# Mutating a minibinder against an Ltp-like HTH domain protein

The starting design is a helical minibinder of 94 residues, set against a putative host cell surface-exposed lipoprotein with an Ltp-like HTH region, from the Terrabacteria group.

Target: MIKAATYSKTMHMSKQGIYDQLTSEYGEKYSTEAAQYAVDNLKADYNANALAKAKDYQTNMAMSPESIREQLTSTAGEKFTPEEAGYAIQHLNQ

Starting design: MSELERIFEEAKEKQGKRSPEELEGKIEEIAKAFKRLFKKYNPEEDDAVEKYAKTFFAGYFKGEPSPASTKDMMKIVATFSEEDKREFARLLLQ

Modelled complex:
């Protein structure tokens, strides 16, 4: 539970990213069932996490909104849902 | 950061050629260093940060998917001081 909160609050990971971290041999080594329970019960704001990542990519990597959207949803990237990435892009220039 | 990108790519090529035993030791060394450096800027963090780095670099050096993205790891390292970035880069390339 504490470790999942760090992945969400400090690392701004997506739900899928946290699941993968929890199940990894080099990570927490949770069973698939335990990892699913953990992410399902984690109090996390994944829209806020996606937005935080998007702002970092725009500021620190000079990425366009469309490149950021792709990075946020890519399986090689952050693995956010399309809805979470859409939220991030919508709020990027508030 | 083209310099960090080049360093990461060079490290991937070099460390990916290690025996499994040598690679495991290198991954642990890098993860501990990342935690130490990260905590200079984020003093409230626990051991989750070490495992975050371990899972990333294990996947990265093995050419496998990681729970965290390469761009995100580079962005975090980019926030370190020039001295700390140099220290981390040296470790990646040894």
């Amino acid at each position: 539970m504490i470790k999942a909160a760090t992945y969400s609050k400090t690392m701004h990971m997506s739900k899928q990213g946290i699941y993968d971290q929890l199940t990894s041999e080099y990570g927490e080594k949770y069973s698939t069932e335990a990892a699913q329970y953990a992410v399902d019960n984690l109090k996390a704001d994944y829209n806020a996490n996606a937005l935080a990542k998007a702002k970092d990519y725009q500021t620190n990597m000079a990425m366009s909104p469309e490149s950021i959207r792709e990075q946020l949803t890519s399986t090689a990237g952050e693995k956010f849902t399309p809805e979470e990435a859409g939220y991030a892009i919508q709020h990027l220039n508030q | 950061m083209s310099e960090l990108e080049r360093i990461f790519e060079e490290a991937k090529e070099k460390q990916g050629k290690r025996s499994p035993e040598e690679l495991e030791g290198k991954i642990e060394e890098i993860a501990k260093a990342f935690k130490r450096l990260f905590k200079k800027y984020n003093p409230e963090e626990d051991d989750a940060v070490e495992k975050y780095a371990k899972t990333f670099f294990a996947g990265y050096f093995k050419g496998e998917p990681s729970p965290a993205s390469t761009k995100d790891m580079m962005k975090i390292v980019a926030t370190f001081s020039e001295e700390d970035k140099r220290e981390f880069a040296r470790l990646l390339l040894q």

The binder's helix 3 lies across target Y7, M11, M13, Q21 and Y26. The following loop passes target D20 and G77, and helix 4 meets target K53, D56, Y57 and M63. All structures and outcomes here are computed predictions, untested by experiment. Each step mutates the template, meaning the best design so far, and is compared with it.

## Step 1: K51R

Binder K51, in helix 3, forms a salt bridge with target E28 but sits near the positive target K3. Carrying K51R, the binder is predicted to be about unchanged in binding. Arginine keeps both the attraction and the repulsion, which probably explains the tie. K51 stays.

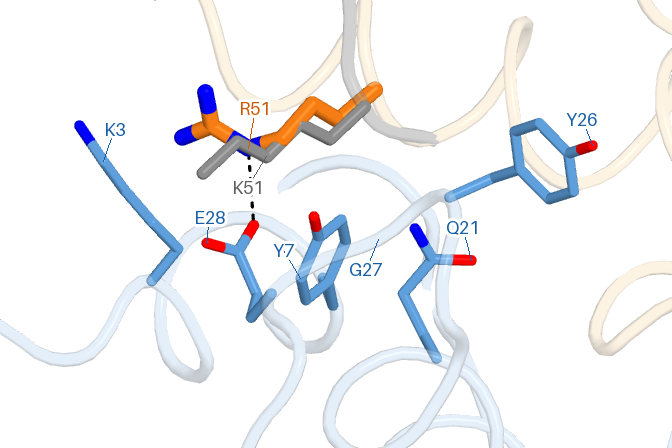
K51R, with the old side chain gray, the new one orange, and target residues including K3, Q21 and E28 blue. These views use one predicted model apiece and draw its polar contacts as dashes; the text follows the consensus of the predictions, so the two can differ.

## Step 2: K51A and K75M

Binder K51 lies between target K3 and E28, while binder K75, in helix 4, pairs with target D56. Provided both mutations are present, the binder's hold is expected to tighten.

A51 keeps a backbone hydrogen bond to target Q21 and sheds both charge interactions. M75 lies against target D56, Y57, N60 and M61. Relief of repulsion, broader nonpolar contact or both may outweigh the lost salt bridges. The pair enters the template.

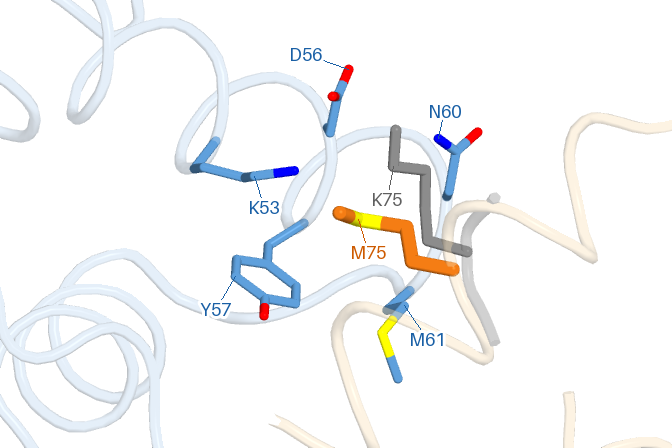
K75M beside target D56, Y57, N60 and M61.

## Step 3: A58F and K71I

Binder A58, in helix 3, touches target Y26, and binder K71, in helix 4, runs along target Y57, M61, M63 and Q71. The doubly mutated form grips less tightly in the prediction. F58 finds no new partner, and I71 loses target M63. Shorter reach may be the cost, though neither mutation is isolated. Both are dropped.

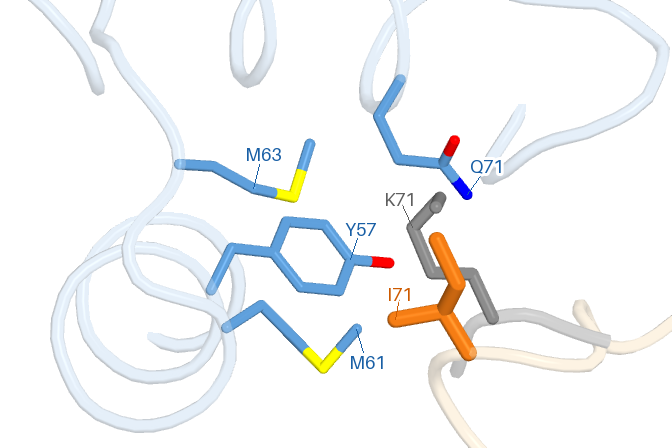
K71I among target Y57, M61, M63 and Q71.

## Step 4: M75R and I76F

In helix 4, binder M75 covers the patch around target Y57, and binder I76 grazes target M11. Introduce M75R and I76F, and predicted binding declines.

R75 restores the salt bridge to target D56, but approaches the like charge of target K53 and leaves target N60 and M61. F76 rests against target M11. Repulsion or added bulk could be responsible, and the template stands.

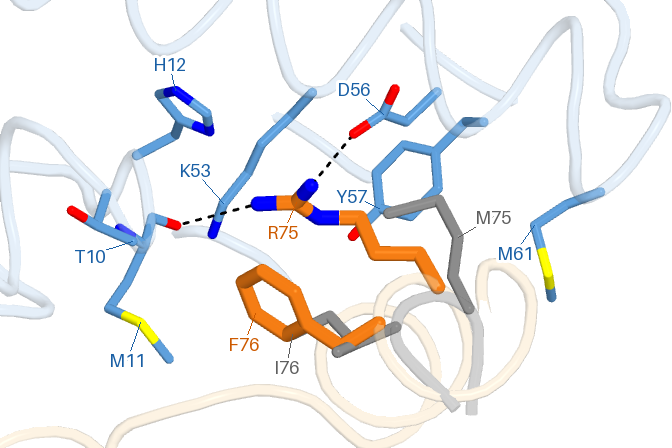
M75R and I76F near target M11, K53, D56 and Y57.

## Step 5: E10R

Binder E10, in helix 1, has no lasting contact with the target. Carrying E10R, the binder shows about the same computed binding. Arginine makes no steady contact either, so the charge reversal is probably too remote to matter. E10 stays.

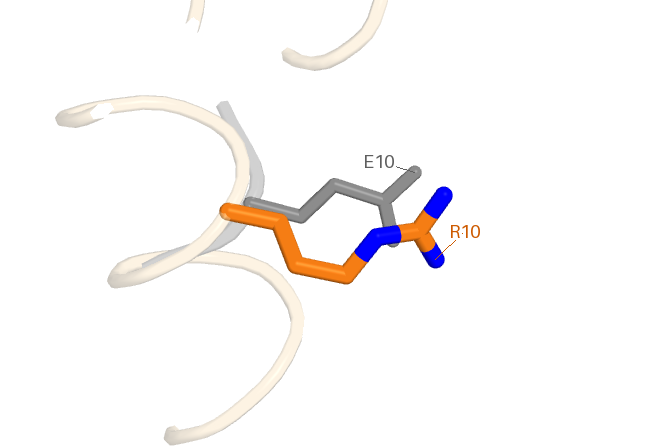
E10R, with no target residue near enough to draw.

## Step 6: M75Y

Binder M75 touches target D56, Y57, N60 and M61. With M75Y present, the modelled hold loosens. Tyrosine hydrogen-bonds to target D56 and N60 but gives up Y57 and M61. A flexible nonpolar chain seems to suit this patch better than a rigid ring with a polar tip, and M75 is retained.

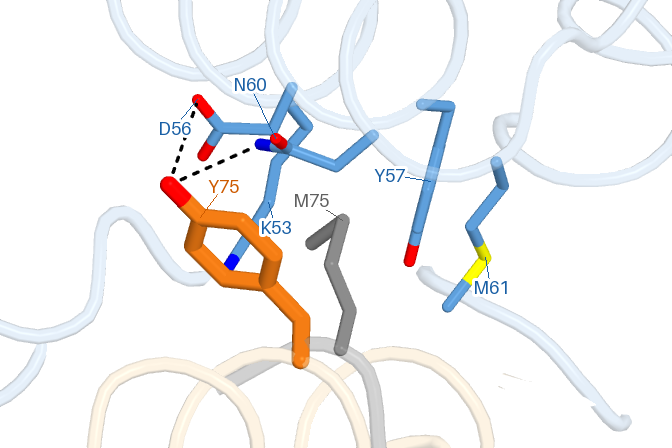
M75Y beside target D56, Y57, N60 and M61.

## Step 7: K54M

Binder K54, in helix 3, only brushes target Y26. The K54M form is predicted to grip less tightly. Methionine brushes the same ring, so the contacts do not explain the decline. The template keeps K54.

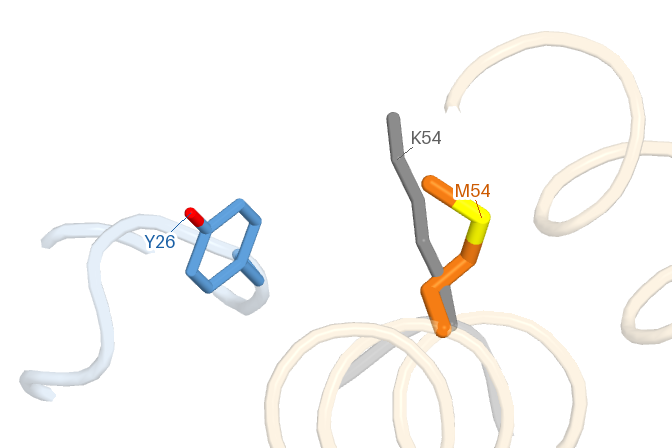
K54M next to target Y26.

## Step 8: K71T

Binder K71 spans target Y57, M61, M63 and Q71. Introduce K71T, and the result is a decline in computed binding. Threonine retains target Y57 and Q71 but reaches neither methionine, suggesting that lysine's long hydrocarbon stem is useful here. K71 stays.

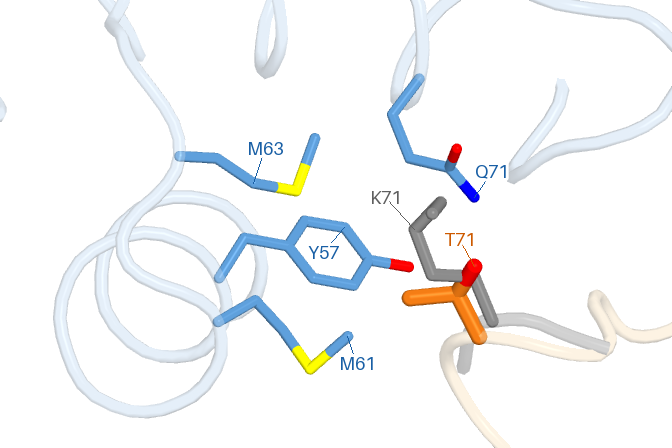
K71T among target Y57, M61, M63 and Q71.

## Step 9: D47W and M75H

Binder D47, in the loop before helix 3, skims target K3, while binder M75 lies against target Y57 and its neighbors. Carrying both mutations, the binder is severely impaired in predicted binding. It cannot be placed reliably on the target, so no contacts can assign the loss to either change. Neither is kept.

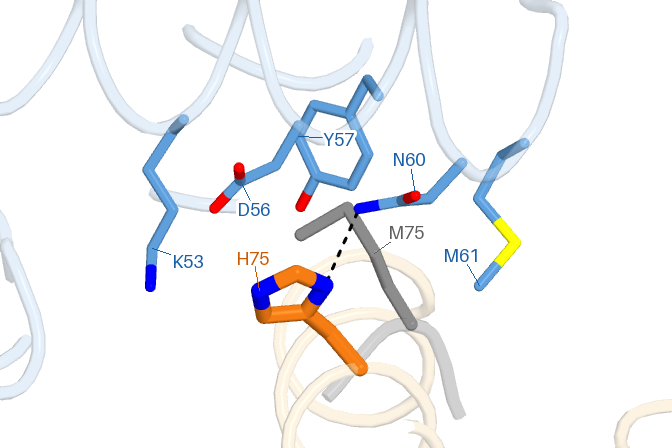
M75H with target K53, D56, Y57, N60 and M61.

## Step 10: Y52E

Binder Y52, in helix 3, rests on target M11 and M13. Provided Y52E is present, the hold is expected to loosen greatly. No dependable binding pose emerges. A likely reason is that a carboxylate, costly to remove from water, is a poor substitute for an aromatic ring against methionines. Y52 stays.

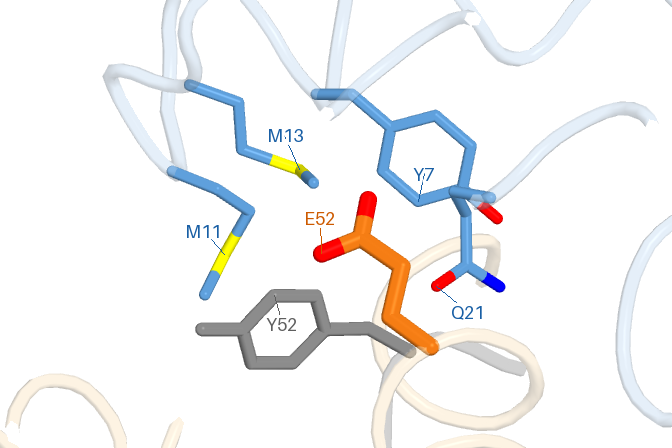
Y52E laid onto the template's pose, near target Y7, M11, M13 and Q21.

## Step 11: E44T

Binder E44, in the loop between helices 2 and 3, has no steady target partner. The E44T form is predicted to grip more tightly and becomes the template.

T44 only grazes target T6, but nearby binder D46 now touches target I2 and hydrogen-bonds to T6. Farther off, binder E64 gains a hydrogen bond to target Y26, while binder T55 loses its bonds to the backbone of target Y26 and G27. The benefit may be indirect, arising from how the loop settles.

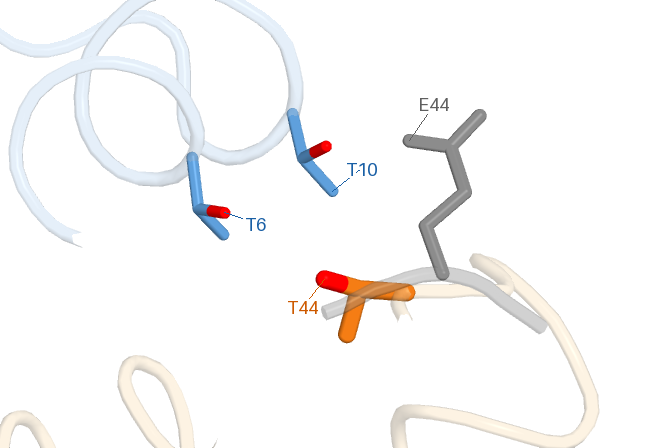
E44T near target T6 and T10.

## Step 12: Y52E

In the new template, binder Y52 still sits against target M11 and M13. Introduce Y52E here, and modelled binding falls steeply. The pose is again uncertain, suggesting that the new loop contacts cannot make up for the aromatic ring. The mutation is discarded.

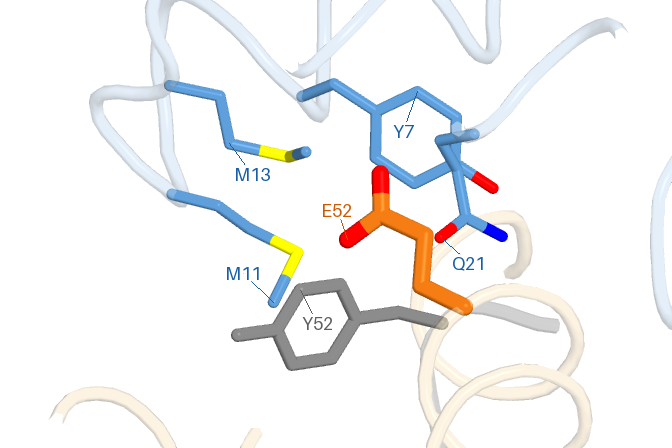
Y52E overlaid on the template's pose, with target Y7, M11, M13 and Q21.

## Step 13: S69K and K71A

Binder S69, in the loop before helix 4, hydrogen-bonds to target Q71 and E78, and binder K71 reaches across target Y57, M61, M63 and Q71. Carrying S69K and K71A, the binder is predicted to bind far more weakly.

K69 finds no stable partner, and A71 keeps only target Y57 and M61. Binder P67 also loses contact with target D20 and K79, so the surrounding loop may be unsettled. Both mutations are dropped.

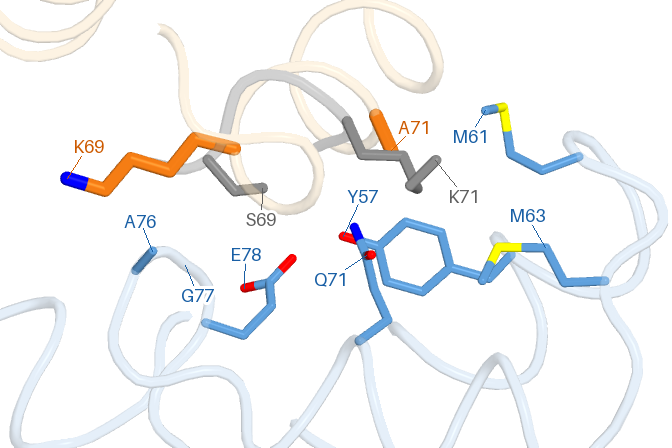
S69K and K71A near target Y57, M63, Q71, G77 and E78.

## Step 14: D72S and A78E

In helix 4, binder D72 forms a salt bridge with target K53 but lies near the negative target E78. Binder A78 has no steady contact. With both mutations present, the computed hold tightens.

S72 hydrogen-bonds to target K53 and E78, plausibly turning a repulsion into a favorable contact. The binder's new E78 lightly touches target N60 and M61. Their contributions are not separated, and both join the template.

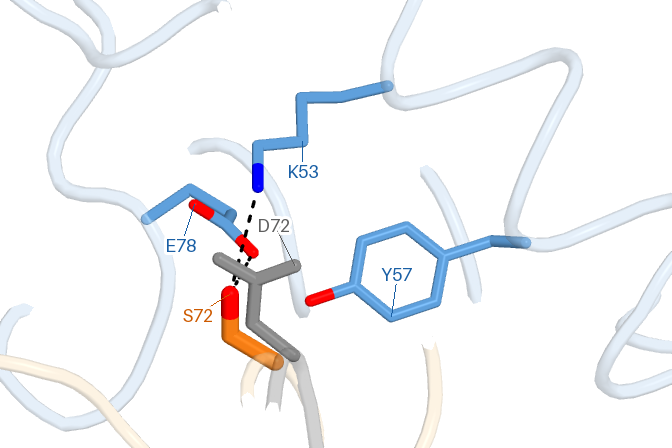
D72S beside target K53, Y57 and E78.

## Step 15: K71L

Binder K71 now contacts target Y57, M63 and Q71. The K71L form is expected to grip less tightly. Leucine misses target M63, and binder S69 loses its hydrogen bond to target Q71. Nonpolar character apparently cannot replace lysine's length or charge, so K71 stays.

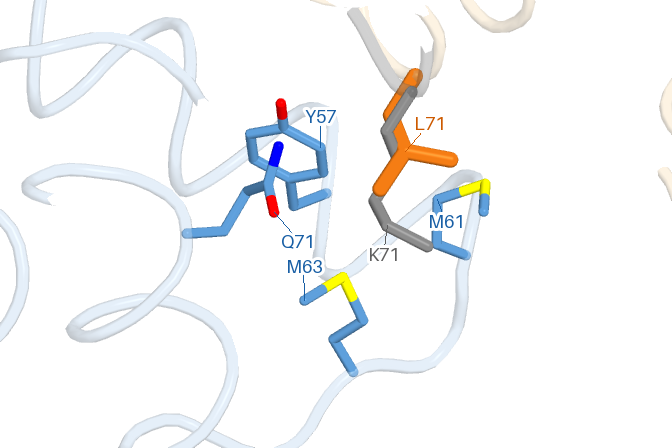
K71L among target Y57, M61, M63 and Q71.

## Step 16: A48F and E64F

Binder A48, in helix 3, nestles against target K3, T6 and Y7, and binder loop residue E64 hydrogen-bonds to target Y26. Introduce both phenylalanines, and predicted binding declines.

F48 extends to target T10 and M11, while binder D46 loses target I2 and T6. F64 touches target Y26 without the hydrogen bond. Bulk at position 48 may displace the neighboring loop, though either mutation could contribute. The template is unchanged.

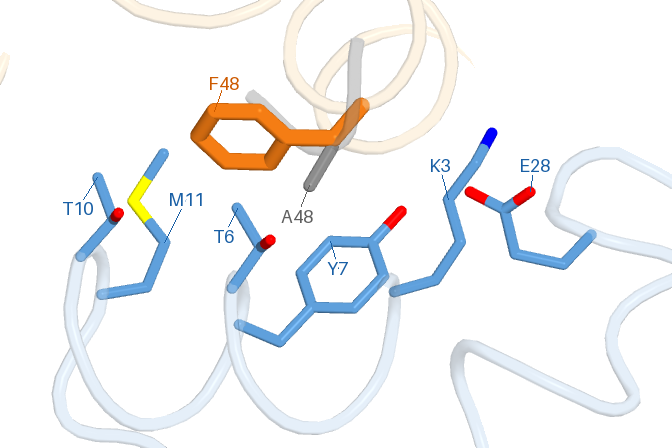
A48F near target K3, T6, Y7, T10 and M11.

## Step 17: T79S

Binder T79, in helix 4, makes only glancing contact with target N60. Carrying T79S, the binder is improved in predicted binding. Serine lacks threonine's methyl group and touches N60 just as lightly, so the contacts leave the gain unexplained. S79 enters the template.

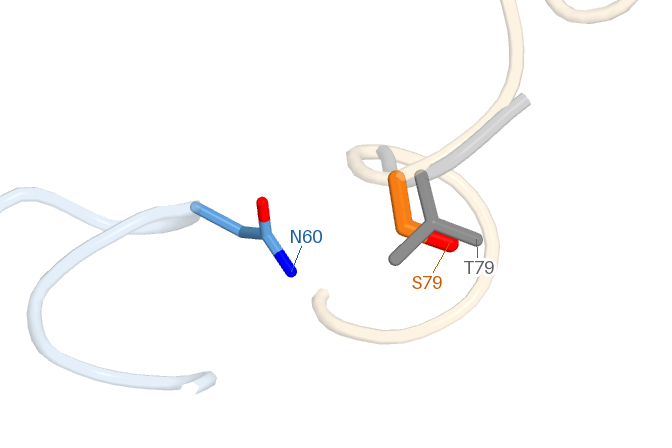
T79S next to target N60.

## Step 18: K71L and E78A

Binder K71 lies along target Y57, M63 and Q71, and binder E78 brushes target N60 and M61. Provided both mutations are present, the modelled hold loosens sharply.

L71 exchanges target M63 for M61, and A78 has no lasting contact. The loss exceeds that from K71L alone, hinting that binder E78 helps, although the templates also differ at position 79. Neither mutation is kept.

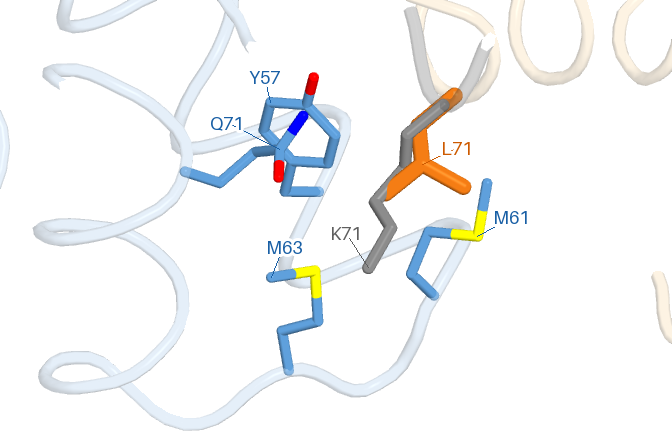
K71L with target Y57, M61, M63 and Q71.

## Step 19: A48G and M75Y

Binder A48 sits against target K3, T6 and Y7, and binder M75 against target D56, Y57 and M61. The form with both mutations is predicted to grip far less tightly.

G48 scarcely reaches alanine's partners, while Y75 keeps methionine's and adds a hydrogen bond to target K53. Glycine removes a methyl group and tends to destabilize helices, which may compound the cost seen earlier for tyrosine alone. Both are dropped.

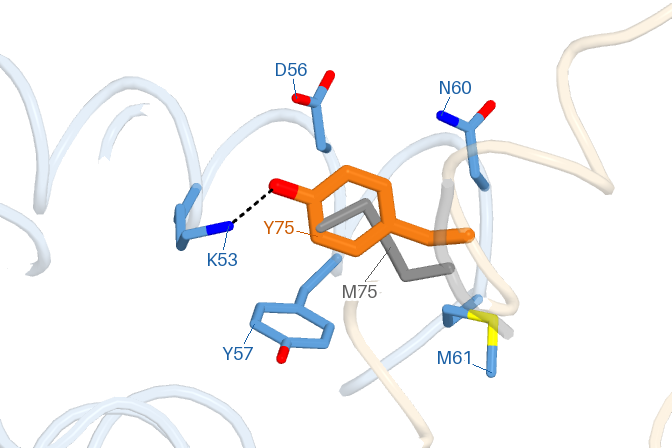
M75Y beside target K53, D56, Y57 and M61.

## The final design

The best design is the template from step 17, carrying E44T, K51A, D72S, K75M, A78E and T79S. It is predicted to bind far better than the starting design, and its interface is modelled with confidence.

Final design: MSELERIFEEAKEKQGKRSPEELEGKIEEIAKAFKRLFKKYNPTEDDAVEAYAKTFFAGYFKGEPSPASTKSMMMIVESFSEEDKREFARLLLQ

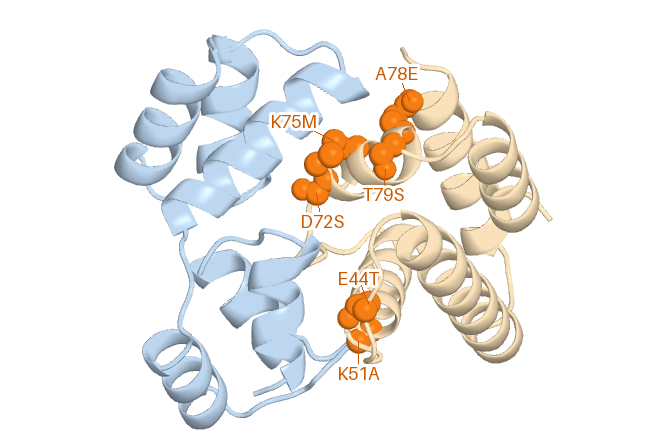
The final complex, with the target pale blue, the binder pale orange and the mutated side chains as orange spheres.

## What this target wants from a binder

On helix 3, the predictions favor aromatic Y52 against target M11 and M13, and alanine at position 48 against target K3, T6 and Y7. Polar contacts surround these in the final model: binder D46 with target T6, binder T55 with target Q21, binder E64 with target Y26, and binder S69 with target Q71.

On helix 4, they favor long, flexible side chains around target Y57, with binder K71 reaching target M63 and binder M75 reaching target M61. Small neutral residues at binder positions 51 and 72 appear to suit sites of mixed target charge, though each arrives with another mutation. At the rim, binder T44, S79 and possibly E78 help despite little direct contact.

The predictions argue against glutamate at binder position 52, shorter side chains at 71, tyrosine at 75 and methionine at 54. Paired mutations also cast doubt on glycine or phenylalanine at 48, lysine at 69, and arginine or histidine at 75. An added hydrogen bond or salt bridge does not by itself improve predicted binding, particularly when it costs nonpolar contact.